Q: Which surface does this antibody Fv cover on its target, a fimbrial protein from Chitinimonas arctica?

A: It covers a patch of strands and the loops around them. All structures and outcomes here are computed predictions, not laboratory measurements.

Q: The target sequence is: MPTFGKTCIAQADTWVPLYTAGAGKAPTFNLNMVNCSAGVVTVGFAIGTAGVTNGDRLEFNTPLDPAGQISNVLERTGIQMSAGESIYVRASAANVVDARAYGYED
The starting design is: VH: EVQLVQSGAEVKKPGSSVKVSCKASGGTLSYYTISWVRQAPGQGLEWMGVIQHGVGWTNYAQKFQGRVTITADESTSTAYMELSSLRSEDTAVYYCARKDLLNPTEHYWGQGTLVTVSS VL: NFMLTQPHSVSESPGKTVTISCTRSSGNIGLYEVQWYQQRPGSAPTTVIYENDERPSGVPDRFSGSIDSSSNSASLTISGLKTEDEADYYCQSSDSKTSSKVFGGGTKLTVL

Structure prediction before any mutation:
């Protein structure tokens, strides 16, 4: 499956755009986020059109354990989005969470 | 219940430093952030910086870069804010604030510490 | 750098509804989560809204937060105003480059 976008989230408490679906596209994708640090962080995941507003959040303050522990990864699969929507990801600390979206679009 | 207790009021001379403490009851420092905010007399709130001790992350407002140091001591559950090269305009009440990572509805503020810088 | 602009003061009668605006000068406000703080005279601030529209434990549901991307602004709405709601209110959001937090200038709410 091709990667739609990947990043190490560089800005704390900020919804970082990862991918925007083009006109006429109906993507289906998977999202993976991993905590690479030695401490607990929280993550978020949203789909929106002009930032993140009410109803856009799919993950909100979800804790990820330190690297090497059981719950250090968020994986969500089979997510659909419409043309013009963007994938947003968020972390509570800078430079410690890697995020990747990958999938299939028509 | 979580309480944030700050050190007492201080009077300082210009050019000196101040170190304000913020002791959190309950929990492990690695599971929350501590922010520092000040308020000069009759003025609004001003953000100084934040520490997330568990991941080794600090972030400072540009205005205070080079003068402020925020640290934490896990064994005493205490965060510290040190401001150096004090000026009269640093006279303010200094607050710590806590955001819990595992309990996101839990937000707490310390009682404030008055720092007066006078010659 | 960016600024958050709030009205200097607002007033309204008990039982009515007030809305306090917070306009971001640059960058899309929908990317930089907004907090709202209440400060009664002589007291430390308290958090009344975090992450745009969420209430901390103990904050009544007559306090609500919202964002409007078209005006690049956030709003704090207080319904069923009570005299104890008389306070200063500050919004806060993050800088796009540094993740530093910035406060708005504050709004004095008078309940007449």
């Amino acid at each position: 499956m091709p990667t739609f976008g990947k990043t190490c989230i560089a800005q704390a408490d900020t919804w970082v755009p990862l991918y925007t679906a083009g006109a006429g596209k109906a993507p289906t994708f998977n999202l993976n986020m991993v905590n690479c640090s030695a401490g607990v962080v929280t993550v978020g995941f949203a789909i929106g059109t002009a930032g993140v507003t009410n109803g856009d959040r799919l993950e909100f303050n979800t804790p990820l354990d330190p690297a090497g522990q059981i719950s250090n990864v968020l994986e969500r699969t089979g997510i659909q989005m419409s043309a013009g929507e963007s994938i947003y990801v968020r972390a509570s600390a800078a430079n410690v969470v890697d995020a990747r979206a990958y999938g299939y679009e028509d | 219940e979580v309480q944030l207790v700050q050190s007492g009021a201080e009077v300082k001379k210009p050019g000196s430093s101040v170190k304000v403490s913020c002791k959190a009851s309950g929990g492990t420092l690695s599971y929350y952030t501590i922010s520092w905010v000040r308020q000069a007399p009759g003025q609004g709130l001003e953000w100084m910086g934040v520490i997330q001790h568990g991941v080794g992350w600090t972030n400072y407002a540009q205005k205070f870069q080079g003068r402020v140091t925020i640290t934490a001591d896990e064994s005493t559950s205490t965060a510290y804010m040190e401001l150096s090269s004090l000026r009269s305009e640093d006279t303010a009440v200094y607050y710590c604030a806590r955001k819990d990572l595992l309990n996101p509805t839990e937000h707490y503020w310390g009682q404030g510490t008055l720092v007066t810088v006078s010659s | 750098n960016f600024m958050l602009t709030q009205p200097h003061s607002v007033s309204e009668s008990p039982g009515k509804t007030v809305t306090i605006s917070c306009t971001r000068s640059s960058g899309n406000i929908g990317l930089y989560e907004v907090q709202w703080y209440q400060q009664r005279p002589g007291s430390a601030p308290t958090t009344v809204i975090y992450e745009n529209d969420e209430r901390p434990s103990g904050v009544p549901d007559r306090f609500s937060g919202s964002i409007d991307s078209s005006s690049n602004s956030a709003s704090l709405t207080i319904s069923g105003l009570k005299t104890e709601d008389e306070a200063d209110y500050y919004c806060q959001s993050s800088d796009s480059k540094t993740s530093s937090k910035v406060f708005g200038g504050g709004t004095k709410l008078t309940v007449l």
How are the residues named?

A: Numbering runs sequentially along each chain. Binder residues carry VH or VL, and the rest are the target's. Each round mutates the best design so far, the template, and is compared with it.

Q: VL E54 forms a salt bridge with R57 and rests against F60. Does VL E54I weaken binding?

A: Not weaker, just about equivalent in the prediction, so the template stays. Isoleucine keeps the F60 contact, suggesting the salt bridge is dispensable.

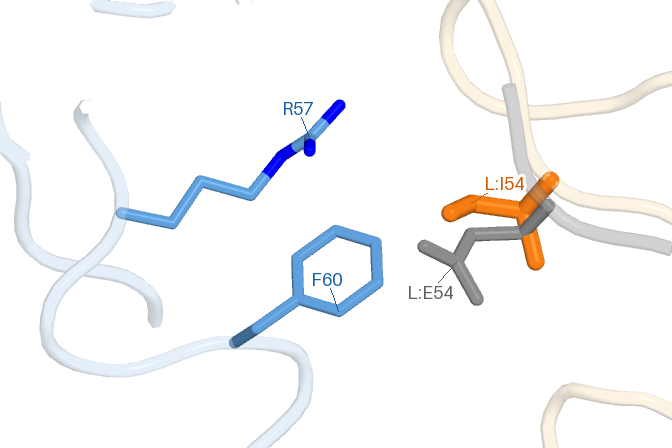
VL E54I, with the old side chain gray, the new one orange, and target residues R57 and F60 blue. The close-ups each come from a single predicted structure, whose polar contacts are dashed; a bond that most other predictions lack is treated as absent in the text.

Q: VH V55 touches S37 and G39, while VL L31 lies against W15, G51 and Y88 and bonds to W15's backbone. Is VH V55L with VL L31E a gain or a loss?

A: A predicted loss. VH L55 shifts to G39 and V41. VL E31 keeps the backbone bond but packs only against P17. Charge probably suits this aromatic patch poorly, though either mutation could be responsible.

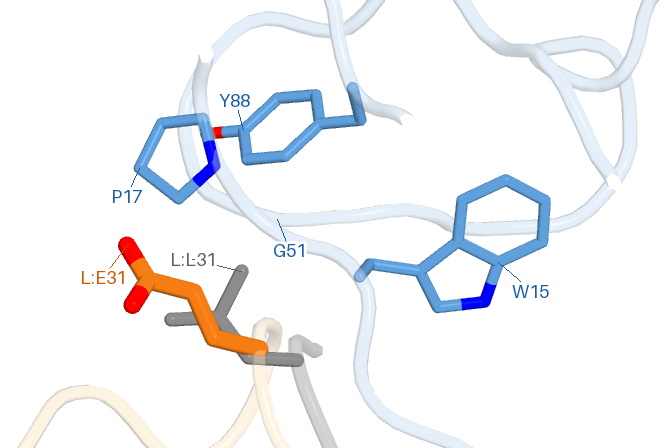
VL L31E with W15, P17, G51 and Y88.

Q: VL E33 pairs with R90, hydrogen-bonds to W15 and sits near the like-charged D13; VL K97 grazes Q11. How do VL E33V and VL K97N alter recognition?

A: Modelled recognition is essentially unchanged, and neither is kept. Valine only brushes D13 and R90, and asparagine has no lasting contact. Relief from repulsion may offset the lost bonds.

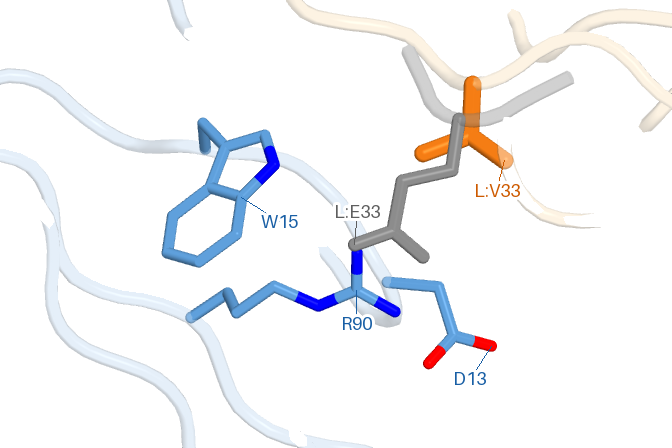
VL E33V with D13, W15 and R90.

Q: VL S94 lightly touches D13, and VL S96 skims Q11. Is VL S94G with VL S96G a gain, a loss or neutral?

A: A computed gain, and both enter the template. VL G94 has no stable contact, and VL G96 grazes Q11 and T14. Contacts don't explain the improvement; glycine may let the loop settle more comfortably.

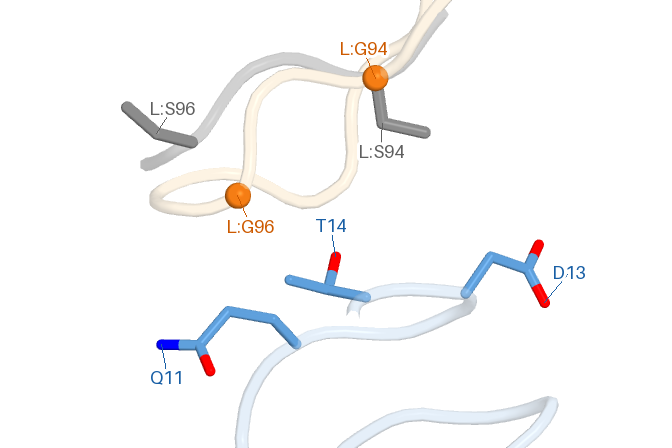
VL S94G and VL S96G with Q11, D13 and T14.

Q: VH G54 shares a backbone hydrogen bond with G39, and VH W57 covers A12, A93 and A94. What is the effect of VH G54Y with VH W57F?

A: Unfavourable: predicted binding suffers. Phenylalanine covers the same alanines, but tyrosine loses the bond and merely skims A38 and G39. Either the added bulk or the smaller ring could be costly.

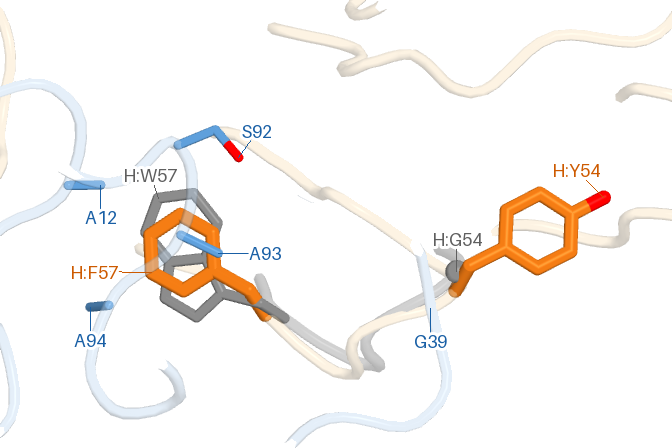
VH G54Y and VH W57F with A12, G39, A93 and A94.

Q: VL G96 grazes Q11 and T14. Does the reversal VL G96S make a weaker binder?

A: Yes, weaker in the prediction. Serine adds a backbone hydrogen bond to Q11, but bonds to G39 and N54 disappear elsewhere. Glycine here thus seems to matter, perhaps for loop shape.

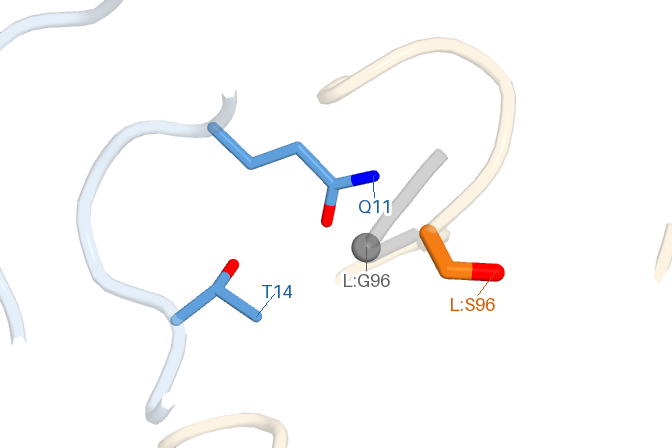
VL G96S with Q11 and T14.

Q: VH T33 has no persistent target contact. Is VH T33I a gain or a loss?

A: A predicted gain, and it joins the template. Isoleucine only just reaches S92, but VH Q52 now hydrogen-bonds to S92, and VL E33 to W15. The benefit may come from positioning other residues.

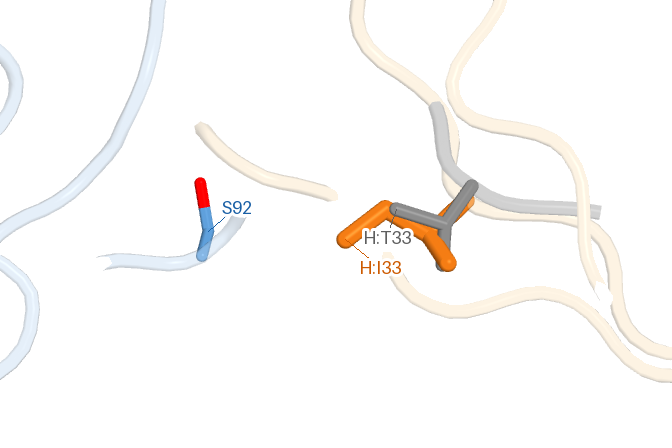
VH T33I with S92.

Q: VH K99 sits near the similarly positive R90, and VL G96 skims Q11 and T14. How do VH K99R and VL G96S alter recognition?

A: Computed recognition is about the same, so the template stands. Arginine forms a salt bridge with D13 while staying near R90, and serine grazes Q11. The bridge may offset the cost serine carries alone.

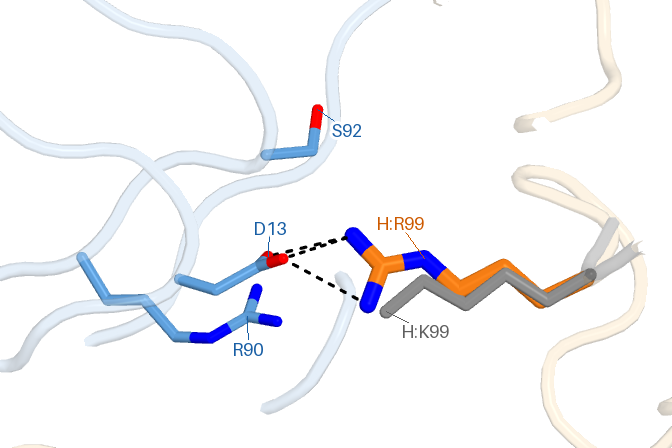
VH K99R with D13, R90 and S92.

Q: VH L101 rests on T42, while VL E54 pairs with R57 and touches F60. Is VH L101H with VL E54D a gain, a loss or neutral?

A: A large predicted loss. Histidine contacts V40, V41 and T42 and bonds to V40's backbone, while VH Q52 loses its own bond there. Aspartate gives up R57 and hardly reaches F60. Since VL E54I tolerates losing that bridge, histidine is the likelier cause.

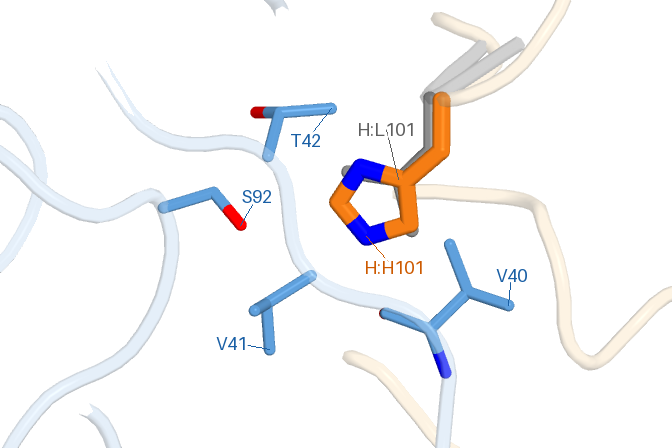
VH L101H with V40, V41, T42 and S92.

Q: VH T105 makes no regular contact. What is the effect of VH T105P?

A: Very unfavourable: modelled binding suffers greatly. Proline meets N61, but VH L102 leaves P63, VH P104 leaves N61, and VL E51 loses its salt bridge with R90. The rigid ring probably reshapes CDR-H3.

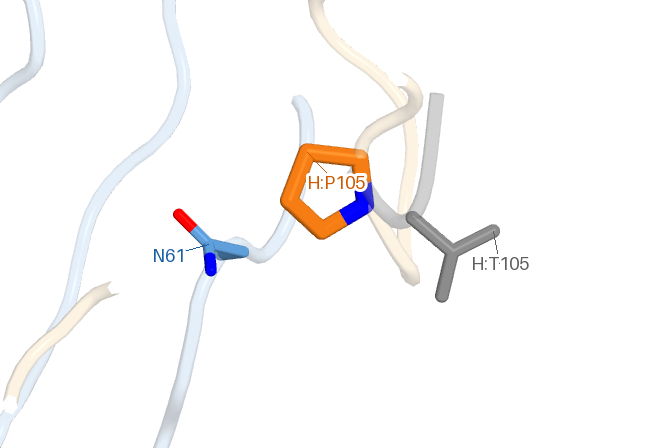
VH T105P with N61, the old binder overlaid on the new pose.

Q: VH Q52 hydrogen-bonds to S92 and V40's backbone, and VL G96 brushes Q11 and T14. Do VH Q52V and VL G96H weaken binding?

A: Yes, predicted binding is far weaker. No reliable pose emerges, so the new contacts are unknown. Valine cannot make glutamine's side-chain bonds, and histidine may strain its loop.

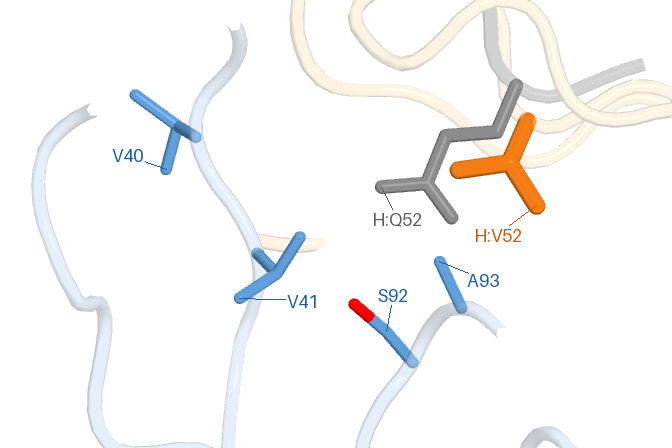
VH Q52V with V40, V41, S92 and A93.

Q: VL E33 pairs with R90 and bonds to W15, close to D13. Is VL E33W a gain or a loss?

A: A large computed loss. Tryptophan presses against D13, F60 and R90 without those bonds, and VL G30 loses its backbone bond to V52. Valine is tolerated here in an earlier round, so bulk seems a likelier problem than lost charge.

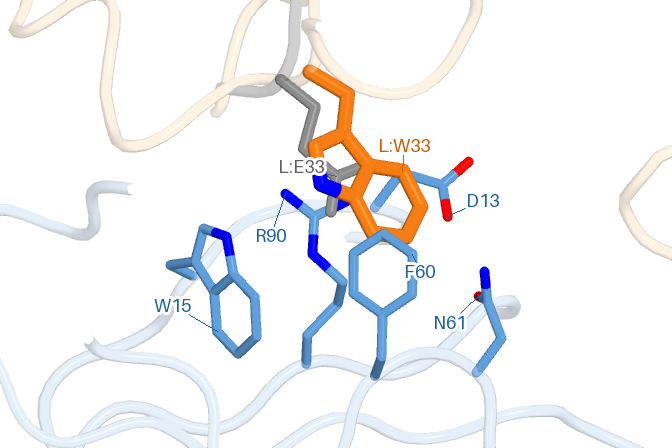
VL E33W with D13, W15, F60 and R90.

Q: VH L102 leans on P63, and VL N52 grazes V52. How do VH L102M and VL N52D alter recognition?

A: Predicted recognition worsens sharply. Methionine still meets P63 and aspartate skims R57, while VL E33 loses its W15 bond and VH P104 leaves N61. These modest shifts don't clearly explain so large a drop.

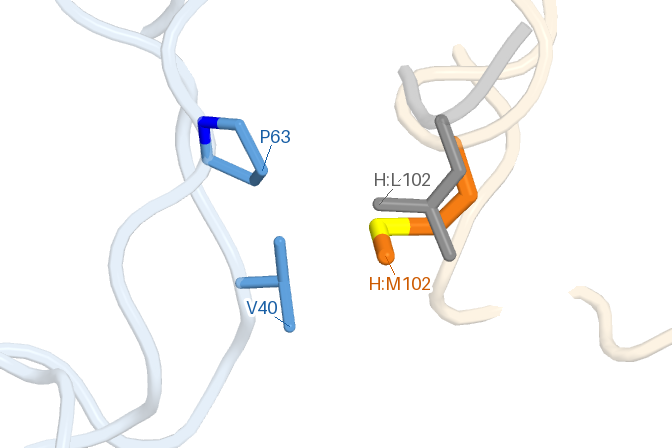
VH L102M with V40 and P63.

Q: VH K99 lies near R90, and VL G30 bonds backbone to backbone with V52. Is VH K99R with VL G30L a gain, a loss or neutral?

A: A modelled gain, and both join the template. Arginine pairs with D13, and leucine trades the backbone bond for packing against G51, V52 and T53. Charge pairing and better loop coverage may both help, despite lost salt bridges to R57.

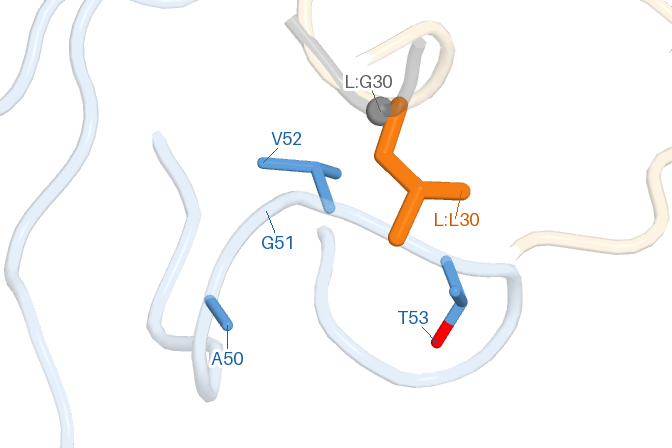
VL G30L with A50, G51, V52 and T53.

Q: VH R99 pairs with D13, and VL G96 skims Q11 and T14. What is the effect of VH R99S with VL G96A?

A: Unfavourable: binding is expected to suffer. Serine holds no contact, while alanine keeps glycine's light touches. The missing salt bridge is a plausible cause, though losing glycine may also hurt.

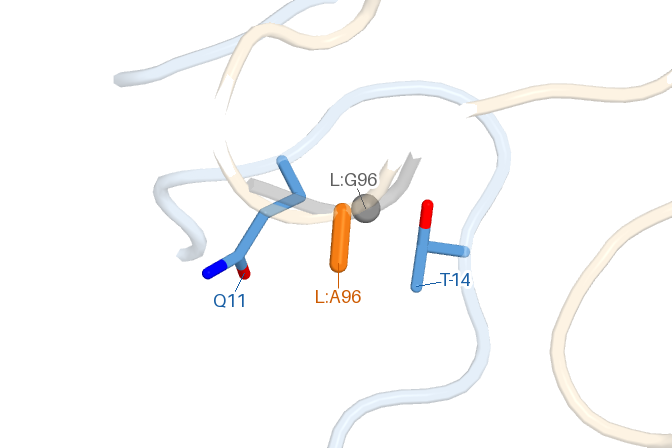
VL G96A with Q11 and T14.

Q: VH Y31 rests on V40, while VL E51 touches F60 and pairs with R90. Do VH Y31L and VL E51T weaken binding?

A: Not weaker, just roughly equivalent in the prediction, so the template stays. Leucine keeps V40 and threonine keeps F60, suggesting that packing can suffice without this salt bridge.

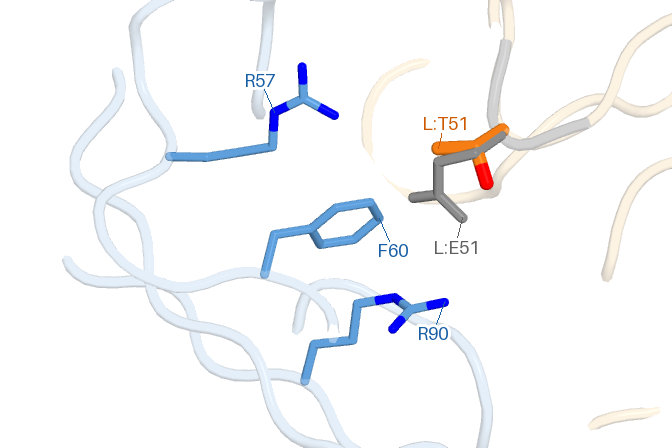
VL E51T with R57, F60 and R90.

Q: Which design is best overall?

A: The one carrying VH T33I, VH K99R, VL G30L, VL S94G and VL S96G. It is predicted to be far better than the start, with a confidently modelled interface.
Its sequence is: VH: EVQLVQSGAEVKKPGSSVKVSCKASGGTLSYYIISWVRQAPGQGLEWMGVIQHGVGWTNYAQKFQGRVTITADESTSTAYMELSSLRSEDTAVYYCARRDLLNPTEHYWGQGTLVTVSS VL: NFMLTQPHSVSESPGKTVTISCTRSSGNILLYEVQWYQQRPGSAPTTVIYENDERPSGVPDRFSGSIDSSSNSASLTISGLKTEDEADYYCQSGDGKTSSKVFGGGTKLTVL

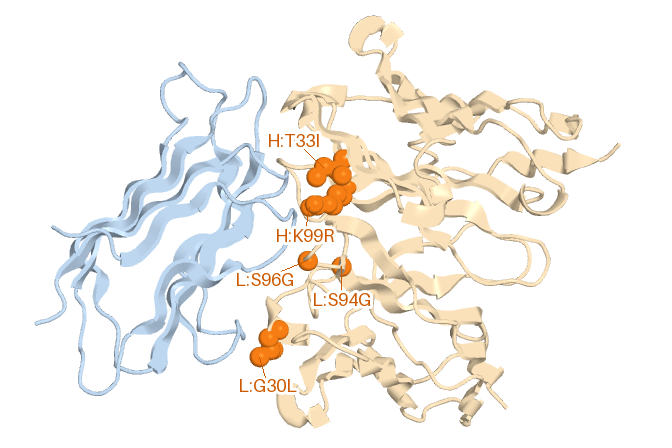
The final complex, with the target pale blue, the binder pale orange, and side chains that differ from the start as orange spheres.

Q: What does this target want from a binder?

A: The predictions favour hydrophobic cover: VL L30 along G51 to T53, VL L31 against W15 and Y88, VH W57 over A12, A93 and A94, and VH L101 and VH L102 on T42 and P63. They also favour well-placed polar groups, with VH Q52 bonding to V40 and S92, and the positive VH R99 and VL K101 pairing with D13. Isoleucine at VH 33 and glycine at VL 96 appear to help despite little direct contact, whereas salt bridges to R57 look optional.

They most clearly disfavour proline at VH 105 and tryptophan at VL 33. With less certainty, because these mutations come in pairs, they argue against charge at VL 31, bulk at VH 54, histidine at VH 101, replacing VH Q52, and combining VH L102M with VL N52D.